# Antibody Fv variants against UPF0122 protein MYPE4850

The starting design is an antibody Fv that lies across a mostly helical surface of the UPF0122 protein MYPE4850 from Malacoplasma penetrans. All structures and binding outcomes here are predictions, with no experimental measurements behind them.

Target sequence: MKELDLSQISLLIDFYGNLLTDKQLQNLIDYYFNDLSLSEIAANNNVSRTAIHDSIKKSKNELEQFENKLKFIYRFNLRKEIYKQIKDNNLLDQLLETEVEQLWKTK

Starting design: VH: QVQLVQSGAEVKKPGSSVKVSCKASGGTFSGYIYSWVRQAPGQGLEYLGEVRVFLNLENYNKKFKGRVTITADKSTSTAYMELSSLRSEDTAVYYCARSHRLVRMDIFYGYYWGQGTMVTVSS VL: DVVMTQSPLSLPVTLGQPASISCRSSQSLVDFEDDIRLNWFQQRPGQSPRRLIYKASNRASGVPDRFSGSGSGTDFTLKISRVEAEDVGVYYCMQNLGMHVTFGQGTKLEIK

Numbering is sequential along each chain. Binder residues carry a VH or VL label, and unlabelled residues belong to the target.

In CDR-H3, VH Leu102, VH Met105 and VH Phe108 cover a patch that includes Phe15, Phe76, Tyr83 and Leu96. CDR-H2 rests against Ile13 and Ile29, with VH Arg52 forming a salt bridge to Asp14. VL Phe32 sits by Ser7 and Leu11, while VL Met99 reaches Ser10, Ile13, Ile29 and Phe33.

## 1. VH Glu58, VH Arg104 and VL Glu33

The first candidate has alanine in place of VH Glu58, leucine in place of VH Arg104 and leucine in place of VL Glu33. Originally, VH Glu58 has no steady contact, the arginine presses against the similarly charged Lys80, and VL Glu33 hydrogen-bonds to Asn77.

Predicted affinity is far higher than at the start, making this the reference, the design that later replacements build on and are compared with. VH Leu104 packs against Leu11, Phe15 and Phe76, VL Leu33 meets Leu11, and VH Ala58 grazes Ile29 and Asn34. Relieving repulsion and covering a hydrophobic patch probably contribute, though no single replacement can take the credit.

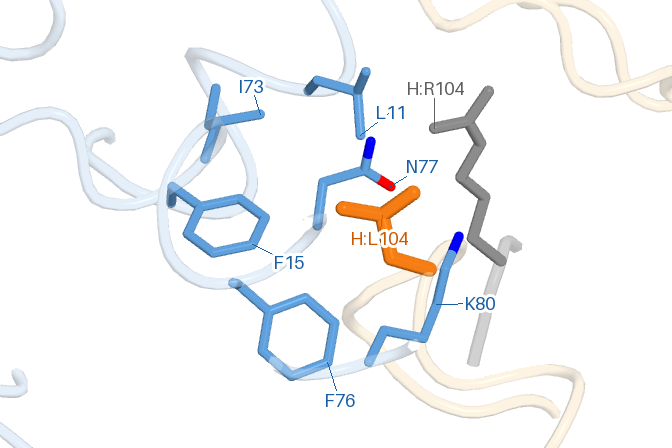
Leucine in place of VH Arg104 near Leu11, Phe15, Phe76 and Lys80, with the old side chain gray, the new one orange and target residues blue. Each close-up shows one of several predicted models, with close polar atoms joined by dashes; some don't hold up in repeat predictions, and the text doesn't count them.

## 2. VL Phe32

Tyrosine goes in place of VL Phe32, which touches Gln8 and hydrogen-bonds to Ser7 through its backbone. Predicted affinity is about the same, so the reference stays. Tyrosine keeps those contacts and adds Asp5, Leu11 and Ile73, but CDR-H2 loses contact with Leu25 and Gln26, possibly offsetting the gain.

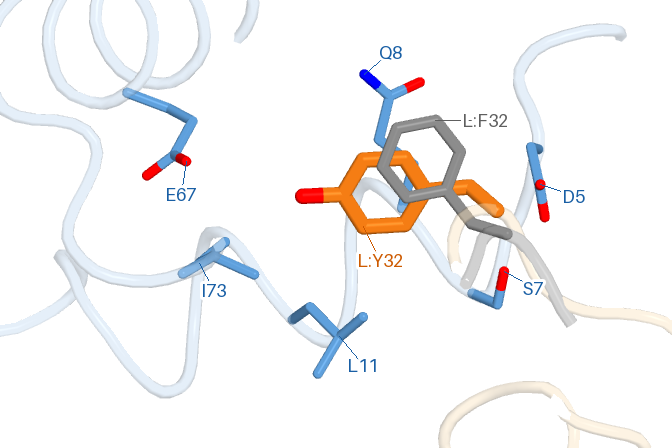
Tyrosine in place of VL Phe32, with Asp5, Ser7, Gln8, Leu11 and Ile73.

## 3. VH Phe54

Here asparagine stands in place of VH Phe54, whose ring rests on Asp14. The predicted effect is neutral, and the reference is kept. Asparagine only brushes Glu101, which gains a hydrogen bond from VH Ser30. The ring appears dispensable.

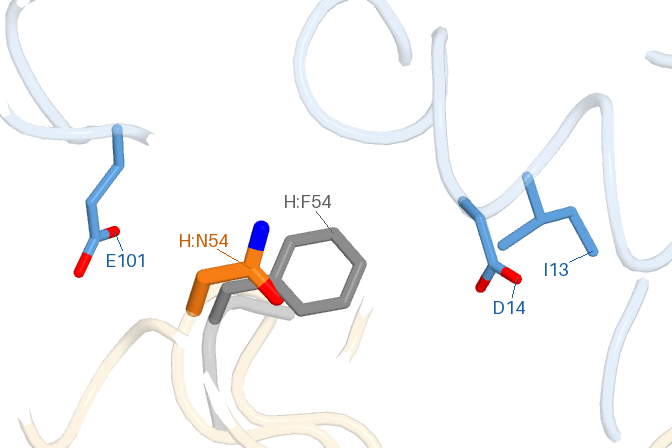
Asparagine in place of VH Phe54, with Ile13, Asp14 and Glu101.

## 4. VH Leu55, VH Leu102 and VH Val103

This candidate combines tryptophan in place of VH Leu55, tyrosine in place of VH Leu102 and arginine in place of VH Val103. The first leucine touches Gly17, Asn18 and Leu25, the second Asp14 and Phe15, and the valine Leu11.

The combination is computed to be strongly unfavorable and is dropped. Both aromatics reach Trp104, but arginine gives up Leu11 and hardly meets Asp14. VH Leu57 also leaves Ile29, and VH Arg101 loses its hydrogen bond to Asp14. The added bulk may displace neighboring residues, although the blame cannot be divided.

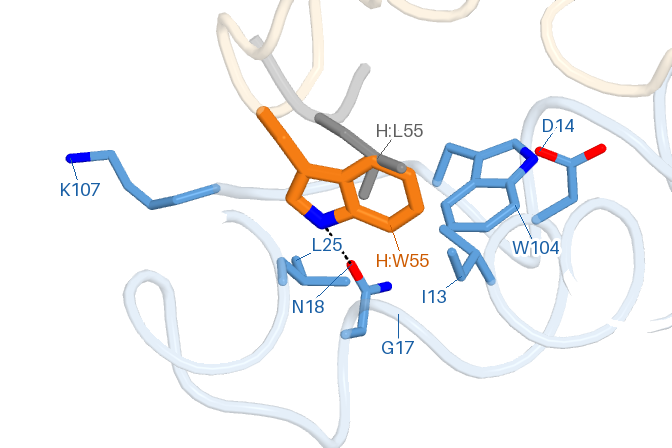
Tryptophan in place of VH Leu55, with Ile13, Gly17, Asn18, Leu25 and Trp104.

## 5. VH Arg101

VH Arg101 hydrogen-bonds to the Asp14 backbone and leans on Trp104. Isoleucine in its place is expected to hurt slightly, so arginine stays. Isoleucine contacts Glu101, but its side chain cannot donate a hydrogen bond, which may explain the small cost.

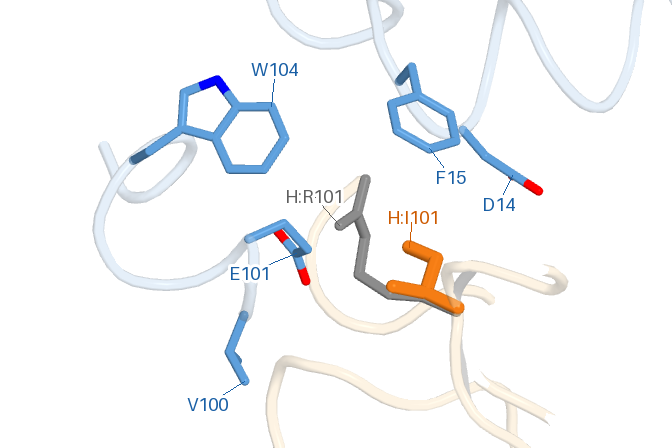
Isoleucine in place of VH Arg101, with Asp14, Glu101 and Trp104.

## 6. VH Phe54

Lysine in place of VH Phe54 exchanges the ring on Asp14 for a flexible, charged side chain. Predicted affinity hardly moves, and the reference holds. Lysine lies against Leu103 and Trp104 and bonds to the Leu103 backbone. Losses elsewhere, including the salt bridge from VH Lys62 to Asp35, may balance this.

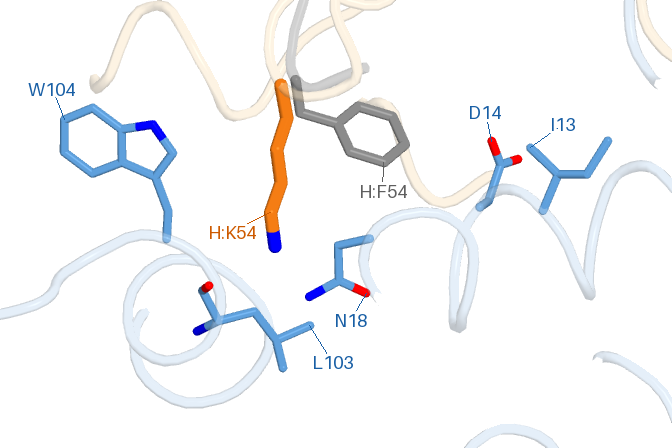
Lysine in place of VH Phe54, with Asp14, Leu103 and Trp104.

## 7. VH Leu57

Valine goes in place of VH Leu57, which contacts Leu25, Gln26 and Ile29. The predicted effect is positive, and this candidate becomes the reference. Valine retains Leu25 and Ile29, while VL His100 gains packing against Phe33. The shorter branched side chain may fit this hydrophobic stretch of helix more snugly.

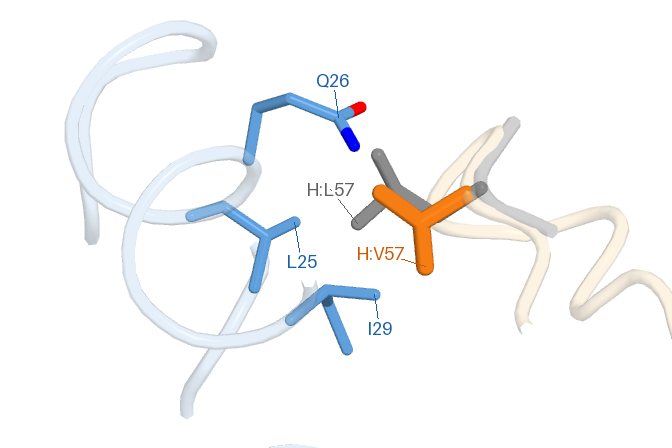
Valine in place of VH Leu57, with Leu25, Gln26 and Ile29.

## 8. VH Arg101 and VL His100

Glycine in place of VH Arg101 comes with lysine in place of VL His100. In the reference, arginine bonds to the Asp14 backbone and pairs with Glu101, while histidine touches Phe33 and bonds to its backbone.

Together they are computed to be neutral, and neither is adopted. Glycine makes little contact with Asp14, whereas lysine stays against Phe33 and forms a salt bridge with Asp35. A loss and a gain may be cancelling.

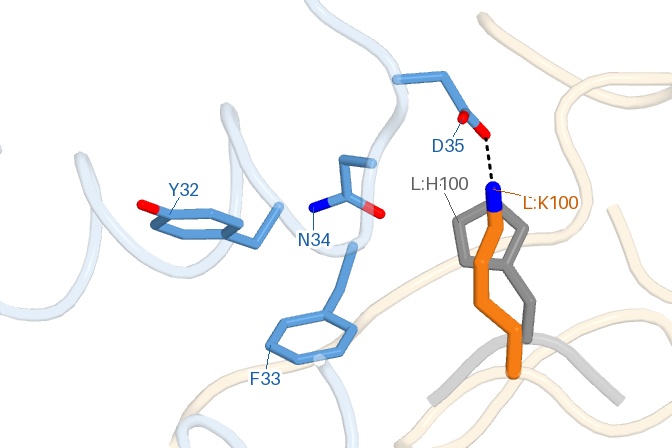
Lysine in place of VL His100, with the target's Phe33 and Asp35.

## 9. VH Ile107 and VL His100

Now glutamate in place of VH Ile107 accompanies lysine in place of VL His100. The isoleucine lies against Lys80 and Lys84, the histidine against Phe33.

This pair is expected to help slightly, and both enter the reference. The new lysine again bridges to Asp35, although VL Asp1 now brings a like charge near that residue. Glutamate touches both target lysines and plausibly suits their charge, even without a defined salt bridge. Neither contribution is isolated.

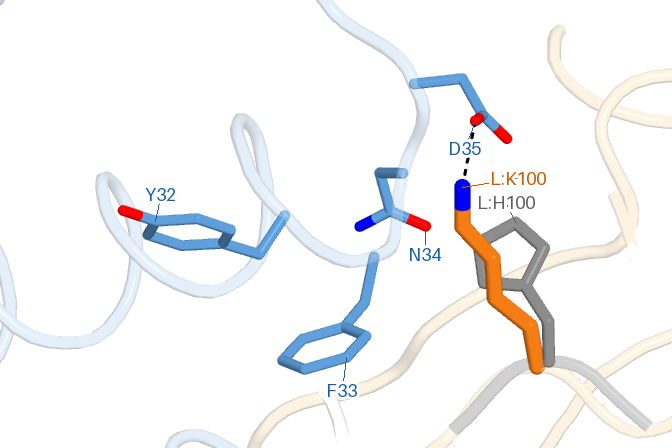
Lysine in place of VL His100, beside the target's Tyr32, Phe33, Asn34 and Asp35.

## 10. VH Leu104

Glutamine is tried in place of VH Leu104, which sits among Leu11, Phe15 and Phe76. Predicted affinity is lower, so leucine remains. Glutamine keeps Leu11 and Phe76 and reaches Lys80, but loses Phe15. A polar amide is probably a poor match for this oily patch.

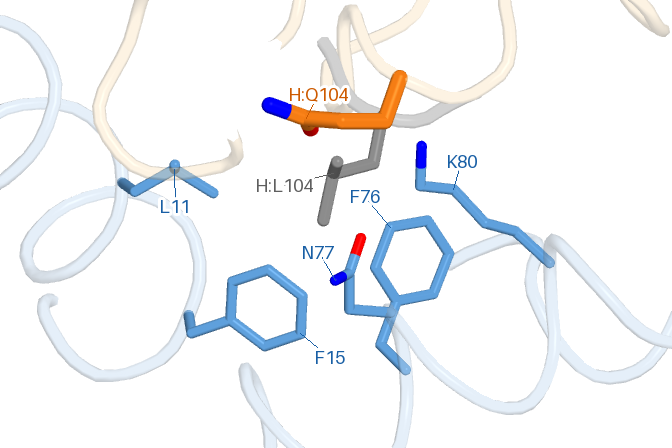
Glutamine in place of VH Leu104, with Leu11, Phe15, Phe76 and Lys80.

## 11. VH Asn59, VL Leu33 and VL Asp35

The replacements are leucine in place of VH Asn59, valine in place of VL Leu33 and glutamine in place of VL Asp35. Beforehand, asparagine touches Phe33, leucine touches Leu11 and Ile73, and aspartate forms a salt bridge with Lys80.

Predicted affinity is essentially unchanged, as is the reference. Contacts with Phe33 and Leu11 survive, but Ile73 and the salt bridge are lost. Either those matter little or gains elsewhere compensate.

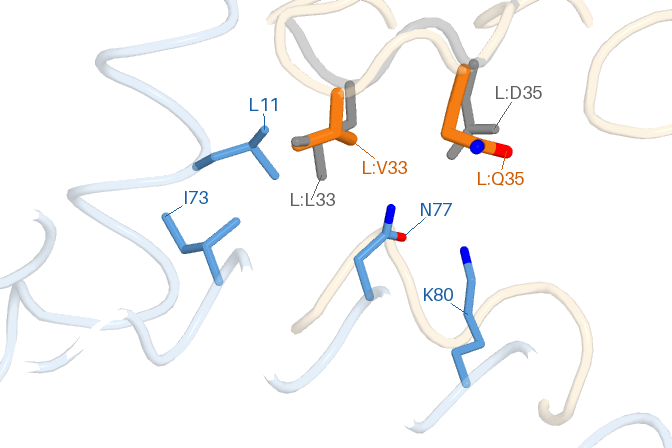
Valine in place of VL Leu33 and glutamine in place of VL Asp35, with Leu11, Ile73 and Lys80.

## 12. VH Phe54

Proline goes in place of VH Phe54, which now contacts Asn18, Glu101 and Trp104. The predicted effect is negative, and the candidate is set aside. Proline retains only Trp104. Since asparagine and lysine are tolerated here, backbone restriction is a likelier cause than loss of the aromatic ring.

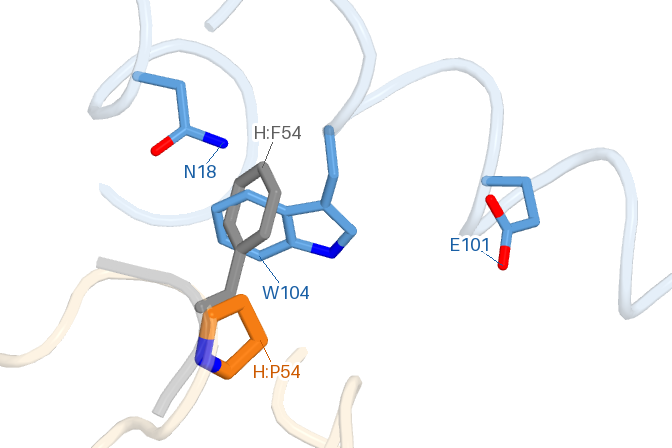
Proline in place of VH Phe54, with Asn18, Glu101 and Trp104.

## 13. VH Phe54

Leucine in place of VH Phe54 removes the same ring from Asn18, Glu101 and Trp104. It is expected neither to help nor to hurt, so phenylalanine stays. Leucine contacts Lys107 instead, suggesting that this position depends on no particular partner.

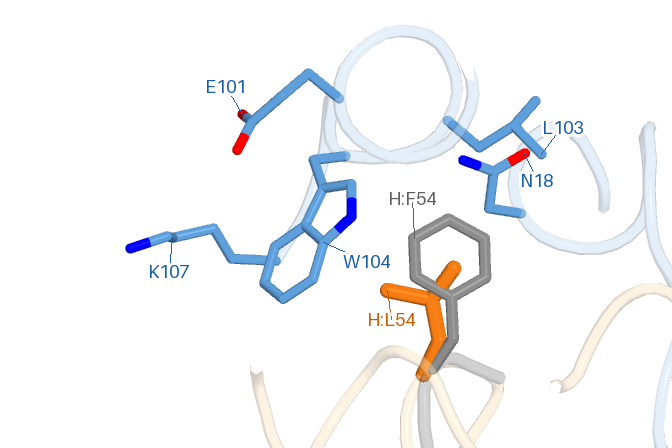
Leucine in place of VH Phe54, with Asn18, Trp104 and Lys107.

## 14. VH Arg101 and VL Phe32

This candidate has asparagine in place of VH Arg101 and glutamine in place of VL Phe32. Arginine bonds to the Asp14 backbone and touches Glu101. Phenylalanine covers Gln8 and Leu11, with a backbone bond to Ser7.

The pair is computed to be unfavorable and is not kept. Asparagine meets Trp104 and glutamine still touches Gln8 and Leu11, but both hydrogen bonds disappear. Either loss could contribute.

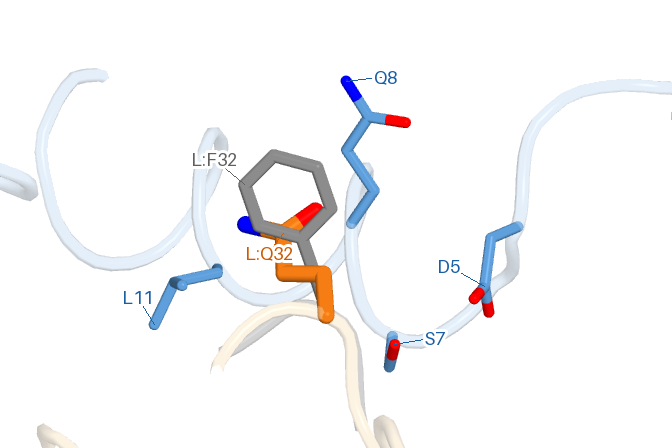
Glutamine in place of VL Phe32, with Ser7, Gln8 and Leu11.

## 15. VH Ser30, VL Phe32 and VL Lys100

Arginine in place of VH Ser30 joins tyrosine in place of VL Phe32 and leucine in place of VL Lys100. Serine has no regular partner, phenylalanine contacts Ser7, Gln8 and Leu11, and lysine engages Phe33 and Asp35.

The net predicted effect is negligible, leaving the reference as it is. Arginine reaches Glu101, tyrosine preserves the old contacts, and leucine makes no lasting contact. VH Lys62 takes up a salt bridge with Asp35, perhaps covering for the lost one.

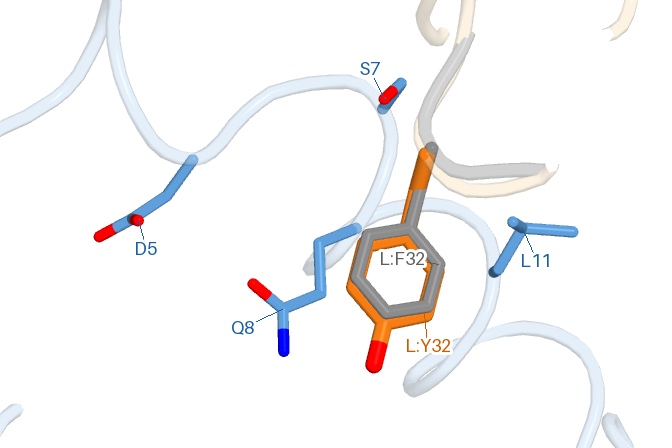
Tyrosine in place of VL Phe32, with Ser7, Gln8 and Leu11.

## 16. VH Leu104

Isoleucine stands in place of VH Leu104, the residue against Leu11, Phe15 and Phe76. Predicted affinity is similar, and leucine is retained. Isoleucine reaches the same partners, so hydrophobic character seems to matter more here than branching.

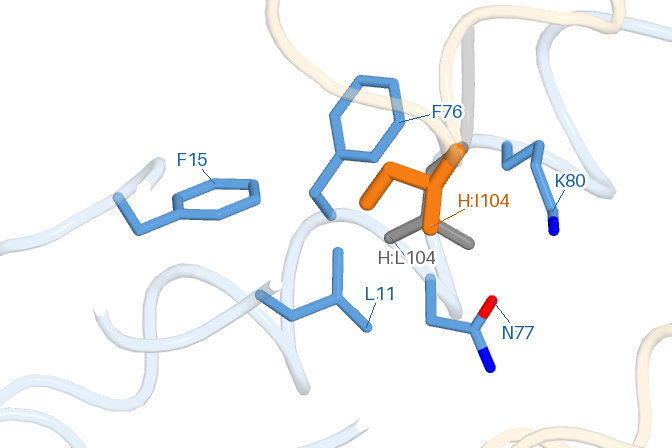
Isoleucine in place of VH Leu104, with Leu11, Phe15 and Phe76.

## 17. VH Thr28, VH Leu102 and VL Lys100

The candidate carries leucine in place of VH Thr28, phenylalanine in place of VH Leu102 and tryptophan in place of VL Lys100. Threonine skims Gln102 and Lys105, the old leucine covers Asp14 and Phe15, and lysine engages Phe33 and Asp35.

Predicted affinity is slightly lower, so none carries forward. VH Leu28 meets Glu101 and Trp104, and VH Phe102 adds Val100, but tryptophan makes only glancing contact. Losing the lysine's salt bridge is tolerated in candidate 15, so the contacts do not clearly explain the decline.

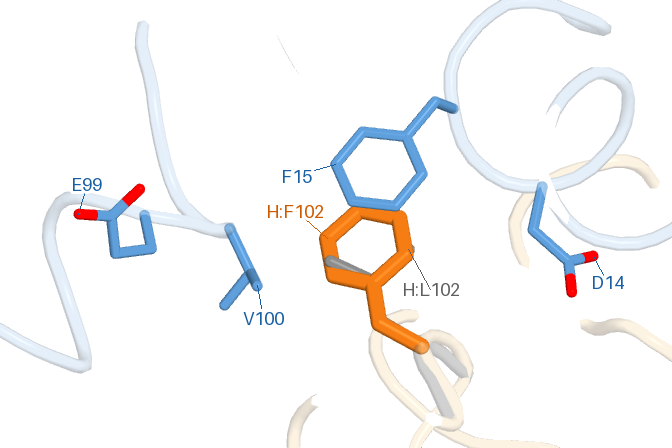
Phenylalanine in place of VH Leu102, with Asp14, Phe15 and Val100.

## 18. VH Gly31

Asparagine goes in place of VH Gly31, which scarcely reaches Glu101. The replacement is computed to be slightly favorable and joins the reference. Asparagine rests against Val100, so the benefit may come from a little extra packing at the interface edge.

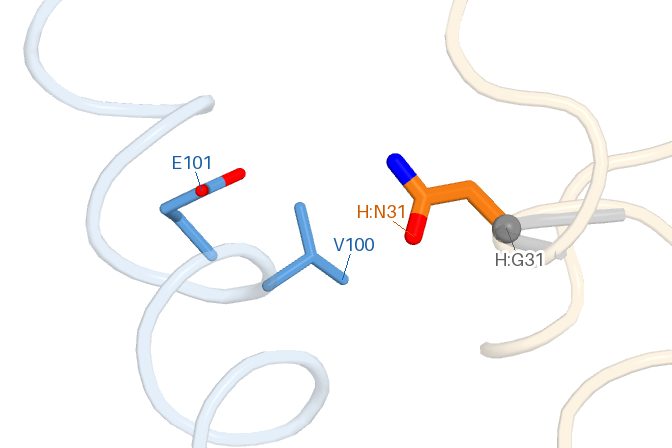
Asparagine in place of VH Gly31, with Val100 and Glu101.

## The best design and what the predictions favor

Candidate 18 is the best overall, with a confidently modelled interface and far higher predicted affinity than the start. It carries VH Asn31, VH Val57, VH Ala58, VH Leu104, VH Glu107, VL Leu33 and VL Lys100.

Final design: VH: QVQLVQSGAEVKKPGSSVKVSCKASGGTFSNYIYSWVRQAPGQGLEYLGEVRVFLNVANYNKKFKGRVTITADKSTSTAYMELSSLRSEDTAVYYCARSHRLVLMDEFYGYYWGQGTMVTVSS VL: DVVMTQSPLSLPVTLGQPASISCRSSQSLVDFLDDIRLNWFQQRPGQSPRRLIYKASNRASGVPDRFSGSGSGTDFTLKISRVEAEDVGVYYCMQNLGMKVTFGQGTKLEIK

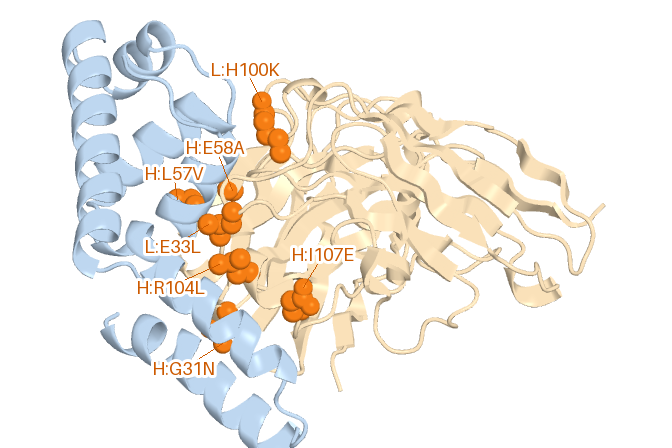
The final complex, with the target pale blue, the binder pale orange and side chains that differ from the start as orange spheres.

The predictions chiefly favor hydrophobic coverage of Leu11, Phe15 and Phe76, with leucine or isoleucine at VH 104, flanked by VH Leu102, VH Met105 and VL Leu33. Against Leu25 and Ile29, they prefer valine to leucine at VH 57. VH Phe108, VL Met99 and the VH Arg52 salt bridge also carry the modelled interface, though none is varied.

Around this core, they favor keeping arginine at VH 101 and phenylalanine or tyrosine at VL 32. Small predicted gains come from asparagine at VH 31 and from VH Glu107 together with VL Lys100, each facing an opposite charge. VH 54 accepts quite different side chains.

They argue against proline at VH 54, a polar or positively charged side chain at VH 104, and enlarging VH 55, VH 102 and VH 103 together. New contacts alone are a poor guide to predicted affinity, because they often come with losses elsewhere.